Side-chain requirements of a minibinder against a zinc ribbon domain protein

The site on this zinc ribbon domain protein is a long helical surface on which leucines and isoleucines are interspersed with polar groups. A binder must cover the nonpolar side chains without burying the polar ones unpaired, while maintaining its own fold.

Target sequence: MLPEFLSATSAIKSSLEIIKAIQEIKDTSQIQQKTIELNSIILDLQNSLFSLRDAHADITNRHAELEKEMRNIREQKTQFKRYVLHQLPMGGFVYRYQPTRNDHTPAHDICTNCMSNGKKSILQKETRCFAAFGDETISSEYLVCPMCKHEILSSKT

Starting minibinder, 64 residues: MLKKEFKEILEAIKKLAGTEEQEEIVDEFIEALDNSDDENIYDLMIEIAEKFKILIKLQNILIS

This is the structural model for those sequences.
Amino acid sequence: MLPEFLSATSAIKSSLEIIKAIQEIKDTSQIQQKTIELNSIILDLQNSLFSLRDAHADITNRHAELEKEMRNIREQKTQFKRYVLHQLPMGGFVYRYQPTRNDHTPAHDICTNCMSNGKKSILQKETRCFAAFGDETISSEYLVCPMCKHEILSSKT
Amino acid sequence: MLKKEFKEILEAIKKLAGTEEQEEIVDEFIEALDNSDDENIYDLMIEIAEKFKILIKLQNILIS
Repeated sequence: MLPEFLSATSAIKSSLEIIKAIQEIKDTSQIQQKTIELNSIILDLQNSLFSLRDAHADITNRHAELEKEMRNIREQKTQFKRYVLHQLPMGGFVYRYQPTRNDHTPAHDICTNCMSNGKKSILQKETRCFAAFGDETISSEYLVCPMCKHEILSSKT
Repeated sequence: MLKKEFKEILEAIKKLAGTEEQEEIVDEFIEALDNSDDENIYDLMIEIAEKFKILIKLQNILIS
């Protein structure tokens, strides 16, 4: 239970007790004394209400932050739902898109490094050629992440 | 339930009011409190407490 709530409740009860006591008093001097006491307790009530308002605002802000984080997690799960871990022939790993029936999304793979950070980055093919012995050319295909620049050897000729 | 308890303070103050105008002011506070929501209720209670403090100081109103 919030201490600020208990403090406000206590101040309210004390104020009510003094107000009810004033109803029983006929002596003007004693009424004035009790009114001064009531004013002091009303100040305490105001301070408790300020504290309670601040506590309520903090809780509301933290709740909103948690809701935002939950939406981000839900969006991540939805964003990556159709991707499964797939091993390429040369041993590297990607997340490969798994289309549903009536899905026209082109086949593609996404970067495992970016996915672990919650980012979808479609891997791009990059062919690298270099001269080998004699006139022969060796062709290597890489999948390159445009976001983090991670490279995965996908095939070799 | 701070709303209910704060209303009890206002009802008690209303019984101490010496004029119809003072009773109408308290009734306006009670109505505002009934219509308030959870976001505004603490600000409203703080405002009512401040006006009550001023009324006590200026008039000794709750004595009459």

All structures and binding effects described here come from computation rather than experiment. Each design is made from the best one so far, called the template, and is compared with it. Mutations always refer to the binder and are carried forward only when a design becomes the template. The first template is the starting sequence, which has no well-defined position on the target.

(1) D43P/I56A is predicted to destabilize the complex. Both positions lie in binder helix 3, and neither this design nor the template is placed reliably enough to assign contacts. Proline interrupts helical hydrogen bonding and alanine removes nonpolar surface, so either could be responsible.

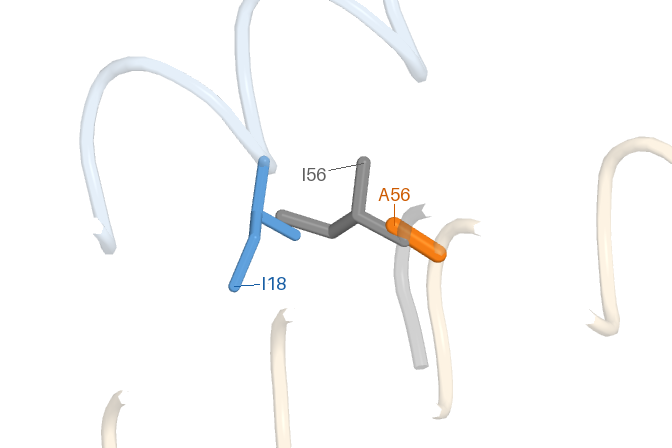
I56A near target I18, with the old binder laid onto the new pose; in the close-ups, old side chains are gray, new ones orange and target residues blue. Throughout, dashed lines are the polar contacts of just the one model drawn; the description keeps to bonds found in a majority of the models.

(2) With F6H/E50N, the modelled interface deteriorates. A phenyl ring in helix 1 becomes a smaller, more polar ring, and an acid in helix 3 becomes a shorter amide that is less suited to helices. The binding mode remains undefined, so contacts cannot explain the result.

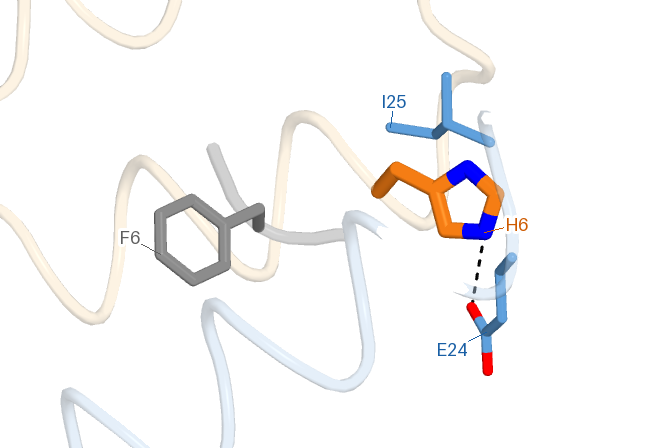
F6H near target E24 and I25, with the old binder laid onto the new pose.

(3) The modelled interface deteriorates under A12D/L16Q. Both mutations put polar groups at nonpolar positions in helix 1, and the binder is still not reliably placed. The cost of stripping water from an acid or an amide may make this surface harder to bury.

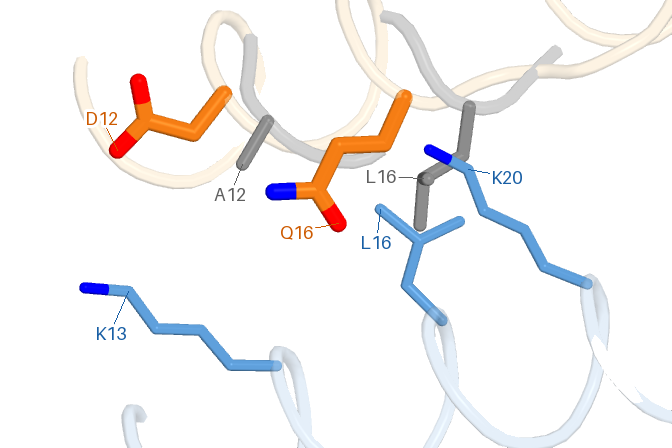
A12D/L16Q near target K13, L16 and K20, with the old binder laid onto the new pose.

(4) F52N is predicted to destabilize the complex. There are no dependable contacts before or after the mutation. Replacing a large aromatic group with a small amide could weaken helix 3 or its packing within the binder.

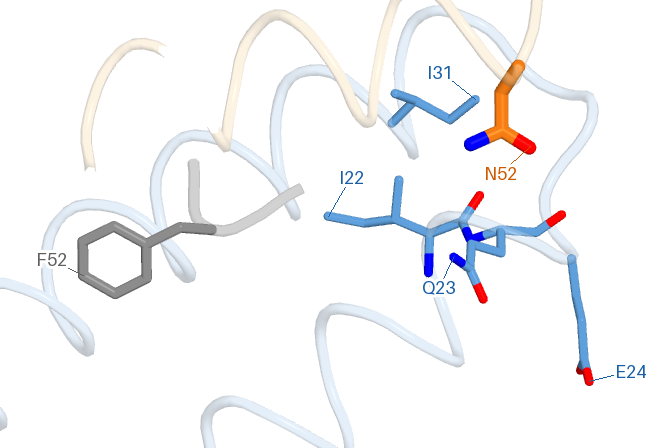
F52N near target I22, Q23, E24 and I31, with the old binder laid onto the new pose.

(5) With L16I/K57R, the modelled interface improves, and this design becomes the template. The binder now takes a defined position, with I16 of helix 1 resting against target Q23, while R57 in helix 3 makes no persistent target contact. Isoleucine keeps position 16 nonpolar but branches closer to the backbone, which may fit this surface better. An indirect contribution from R57 cannot be excluded.

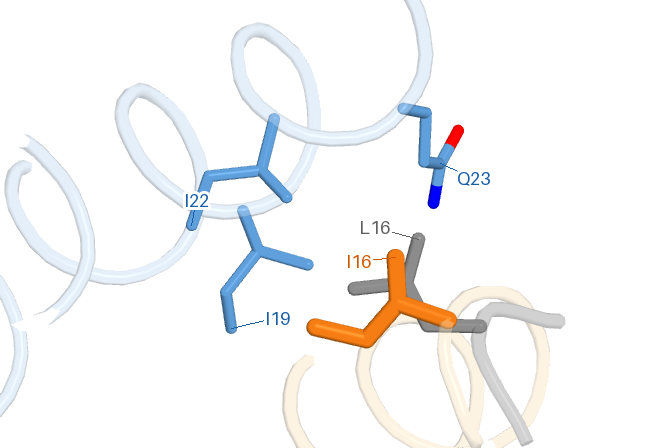
L16I with target I19, I22 and Q23.

(6) L2P/E50D is predicted to destabilize the complex. In the template, binder L2 lies against target F5 and binder E50 forms a hydrogen bond with target Q46. After mutation, the defined binding mode is lost. Proline offers less packing surface at the start of helix 1, and aspartate may be too short to reach the glutamine from helix 3, but their effects are not separated.

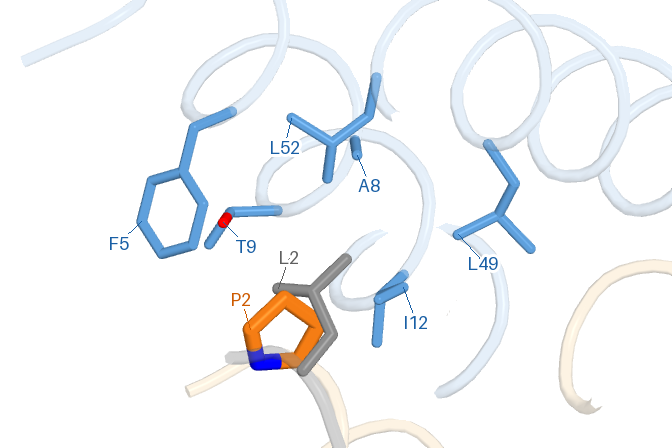
L2P with target F5, A8, T9, I12, L49 and L52.

(7) E5Q/K53M is predicted to stabilize the complex, and both mutations are carried forward. In helix 1, Q5 keeps the contact that glutamate makes with target I12. In helix 3, K53 meets only target I42, whereas M53 extends across N39, I42 and L43. Each mutation removes a charge beside an aliphatic target residue, which plausibly makes burial easier. The broader packing points to methionine, although Q5 may share the credit.

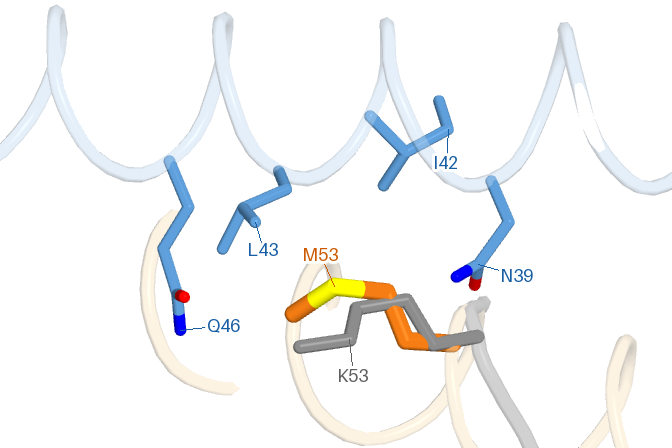
K53M with target N39, I42, L43 and Q46.

(8) With Q5I/F6Y, the modelled interface deteriorates sharply. The template sets Q5 against target I12 and F6 against target L45, whereas the new design has no settled position. Tyrosine may force a hydroxyl into a nonpolar environment, or the branched isoleucine may crowd helix 1 against the target.

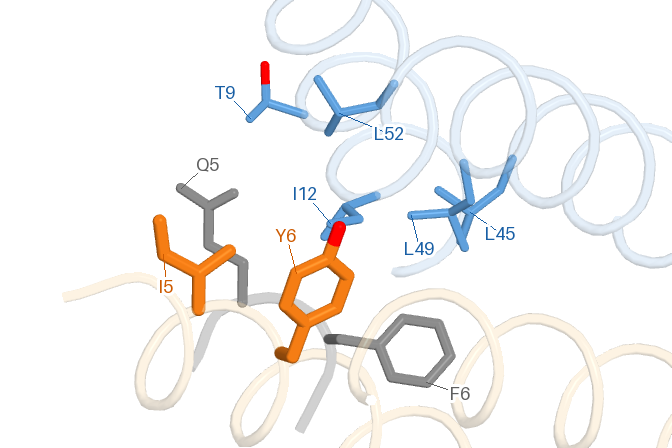
Q5I/F6Y laid onto the template's pose, with target T9, I12, L45, L49 and L52.

(9) E50I is predicted to destabilize the complex strongly. Binder E50 only grazes target Q46 in this template, yet its replacement leaves the binding mode undefined. So slight a contact does not explain the size of the effect. Isoleucine cannot hydrogen-bond through its side chain, and this part of helix 3 may need a polar group.

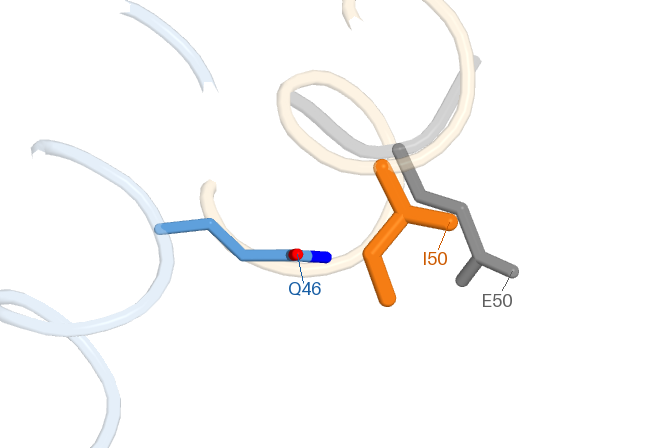
E50I laid onto the template's pose, with target Q46.

(10) The modelled interface improves with I9L, which enters the template. In helix 1, I9 contacts target I12, S15 and L16, while L9 retains I12 and S15. Binder Q5 gains target T9, but binder E8 and I13 lose target L16 and I19, respectively. The benefit therefore does not seem to come from more extensive contact. Leucine's shape or greater helix propensity may let the helix sit more comfortably.

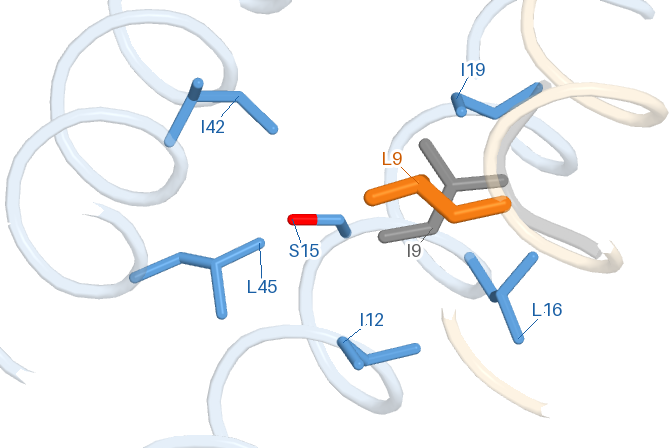
I9L with target I12, S15, L16, I19, I42 and L45.

(11) Y42F/M45L is predicted to destabilize the complex. Both helix 3 positions keep their target partners: L52, R53 and H56 for position 42, and L49 for position 45. Binder L9 even gains target L16, so the contacts do not account for the decline. Branched leucine may adapt to target L49 less readily than flexible methionine.

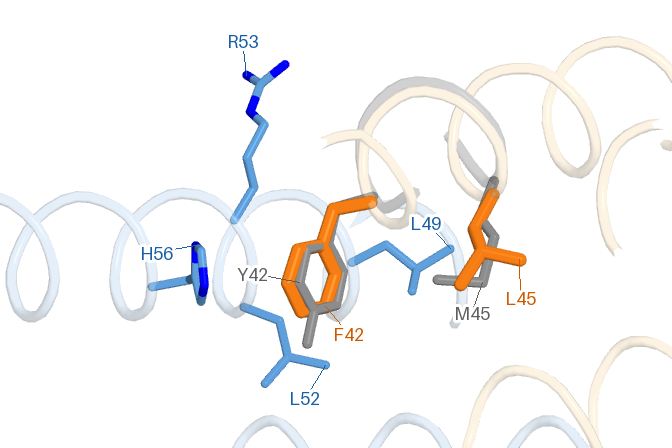
Y42F/M45L with target L49, L52, R53 and H56.

(12) K3R/I63L leaves the modelled interface about as good as before, and the template stays. Position 3 in helix 1 has no lasting target contact with either side chain. In the terminal loop, packing of I63 against target I31 gives way to a glancing contact between L63 and target Q32. Binder I46 and M53 also lose target R53 and Q46, respectively, at no evident net cost.

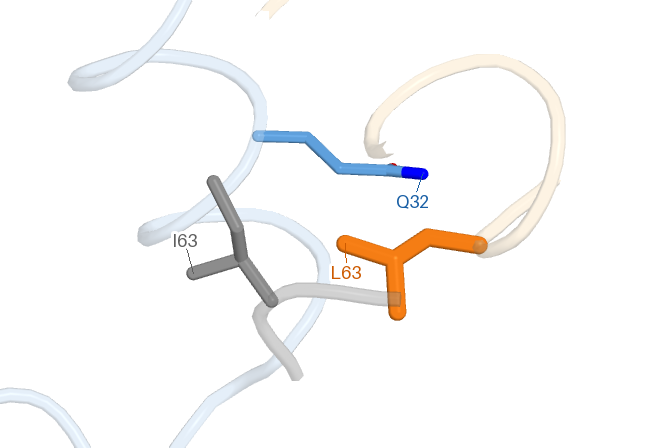
I63L near target Q32, with the old binder laid onto the new pose.

(13) Under D37S, the modelled interface deteriorates severely. D37 sits in the binder loop before helix 3 and has no regular partner on the target, yet the serine design cannot be placed reliably. Interface contacts offer no explanation. The aspartate may organize the loop or contribute a useful negative charge.

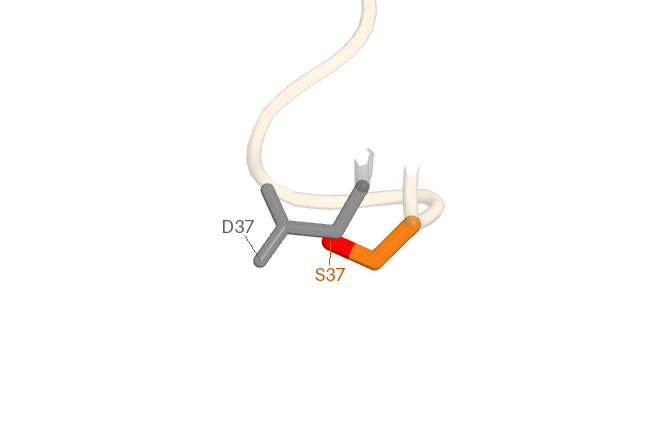
D37S, with no target residue close enough to be drawn.

(14) Y42F/I63L has little effect on the predicted stability of the complex and is not retained. Binder F42 lies against target L52, R53 and H56 just as tyrosine does, while L63 only brushes target T28 and I31 in place of the firmer contact with I31. The ring at position 42 appears to matter more than its hydroxyl, which makes M45L the likelier liability in design 11.

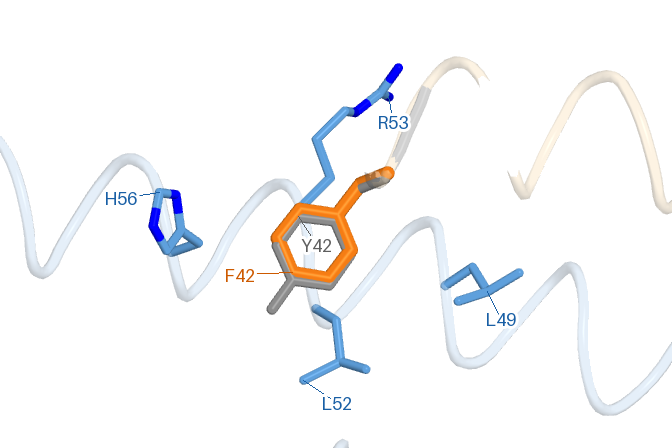
Y42F with target L49, L52, R53 and H56.

(15) With A12G/Y42F, the modelled interface neither improves nor deteriorates appreciably, and the template stands. F42 again preserves the tyrosine's contacts. In helix 1, removing the A12 methyl group reduces packing against target I19 to a marginal touch, and binder L2 loses target F5. These contacts appear individually modest, at least in this combination.

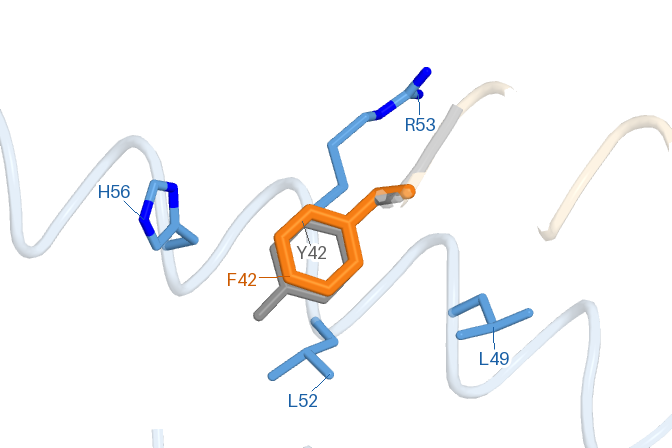
Y42F beside target L49, L52, R53 and H56.

(16) I63L alone leaves predicted stability essentially unchanged and is not carried forward. The side chain moves from target I31 to Q32, and binder M53 loses target Q46. Together with designs 12 and 14, this suggests that the terminal loop accommodates either aliphatic isomer in several arrangements.

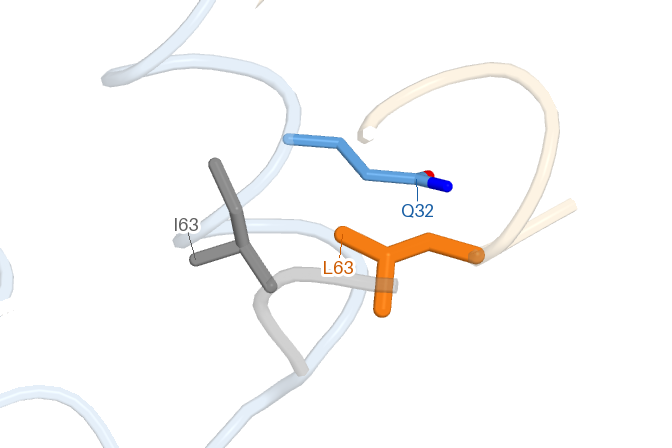
I63L beside target Q32, with the old binder laid onto the new pose.

(17) M1Q/M45E is predicted to destabilize the complex greatly. In the template, the terminal M1 lightly touches target F5 and M45 in helix 3 rests on target L49. The new design loses its defined position. A carboxylate against leucine would be costly to bury, making M45E the more plausible cause, although it is not tested alone.

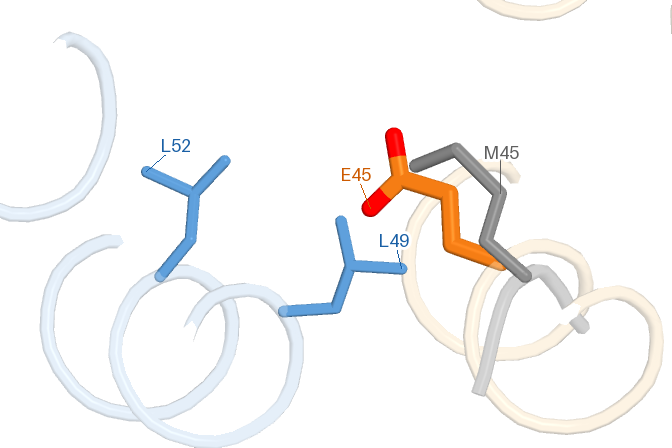
M45E with target L49 and L52.

(18) K3R/F52I is predicted to stabilize the complex and gives the new template. Binder R3, like the lysine it replaces, makes no sustained target contact. In helix 3, F52 has none either, whereas I52 just reaches target I42, and nearby binder E50 regains its hydrogen bond to target Q46. The smaller side chain may let the helix settle differently. K3R brings no evident gain in design 12, which points toward F52I without isolating it.

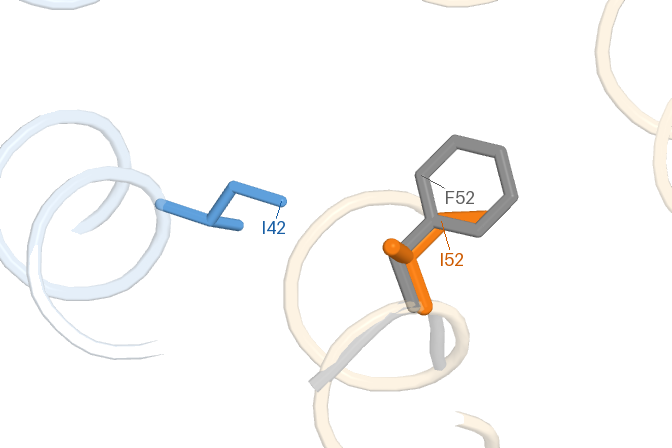
F52I with target I42.

(19) With L9Y/M53L, the modelled interface deteriorates markedly. Binder Y9 keeps target S15 and reaches I19 and I42 but loses I12, while binder L53 keeps target N39, I42 and L43 but loses Q46. Target Q46 also loses its packing with binder I46 and its hydrogen bond with binder E50. In helix 1, I13 gains target I19 and L2 loses target A8. The bulky tyrosine may displace the binder, and leucine may lack methionine's reach.

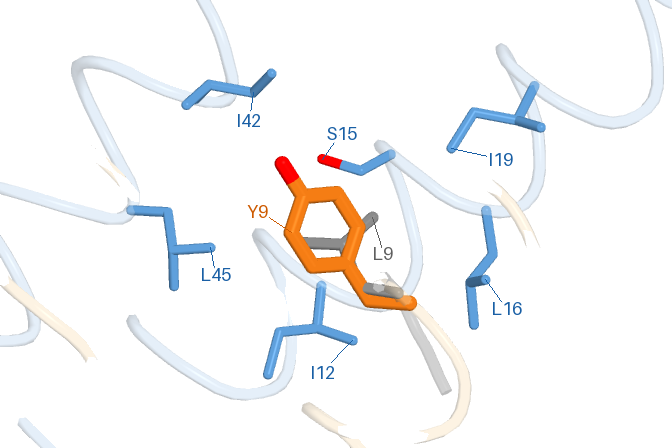
L9Y with target I12, S15, L16, I19, I42 and L45.

The best design overall is design 18, which carries K3R/E5Q/I9L/L16I/F52I/K53M/K57R. Its modelled interface is well defined and greatly improved over that of the starting sequence.

Final sequence: MLRKQFKELLEAIKKIAGTEEQEEIVDEFIEALDNSDDENIYDLMIEIAEKIMILIRLQNILIS

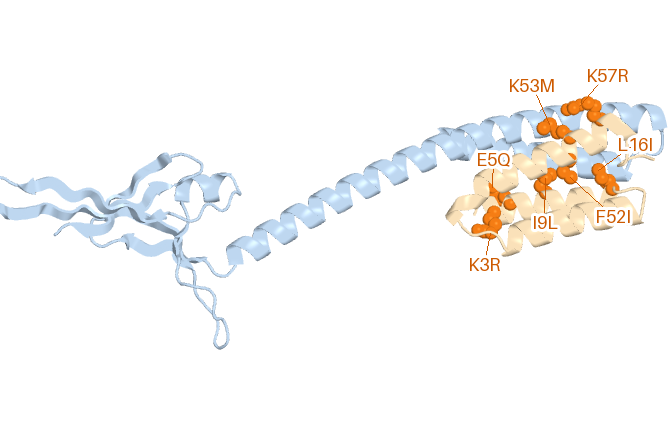
The whole final complex, with the target in pale blue, the binder in pale orange and side chains that differ from the start as orange spheres.

The predictions favor a largely nonpolar face built from binder helices 1 and 3. Along helix 1, L2 covers target F5 and A8, Q5 meets target T9 and I12, and F6 rests on target L45. Further along, L9 lies against target I12 and S15, and I16 against target I19, I22 and Q23. The preferred pattern is a neutral amide at position 5, phenylalanine at 6 and medium-sized aliphatic groups at 9 and 16. Of the retained mutations, only I9L is supported by a single substitution.

Along helix 3, the predictions favor an aromatic ring at position 42 against target L52, R53 and H56, methionine at 45 against target L49, and methionine at 53 across target N39, I42, L43 and Q46. Binder I46 covers target L49 and F50, and binder I56 covers target L38 and N39. Polar partners complete this surface: binder D43 forms a salt bridge with target R53, and target Q46 has a hydrogen bond with binder E50 and a backbone hydrogen bond with binder I46.

Removing the hydroxyl at binder position 42 and placing leucine at 63 appear tolerated. The predictions disfavor isoleucine at 50 and serine at 37, even though the latter position has no steady partner on the target. On the less direct evidence of paired mutations, they also disfavor proline in the helices, charge at 45 or 53, leucine in place of either of those methionines, and tyrosine at 6 or 9.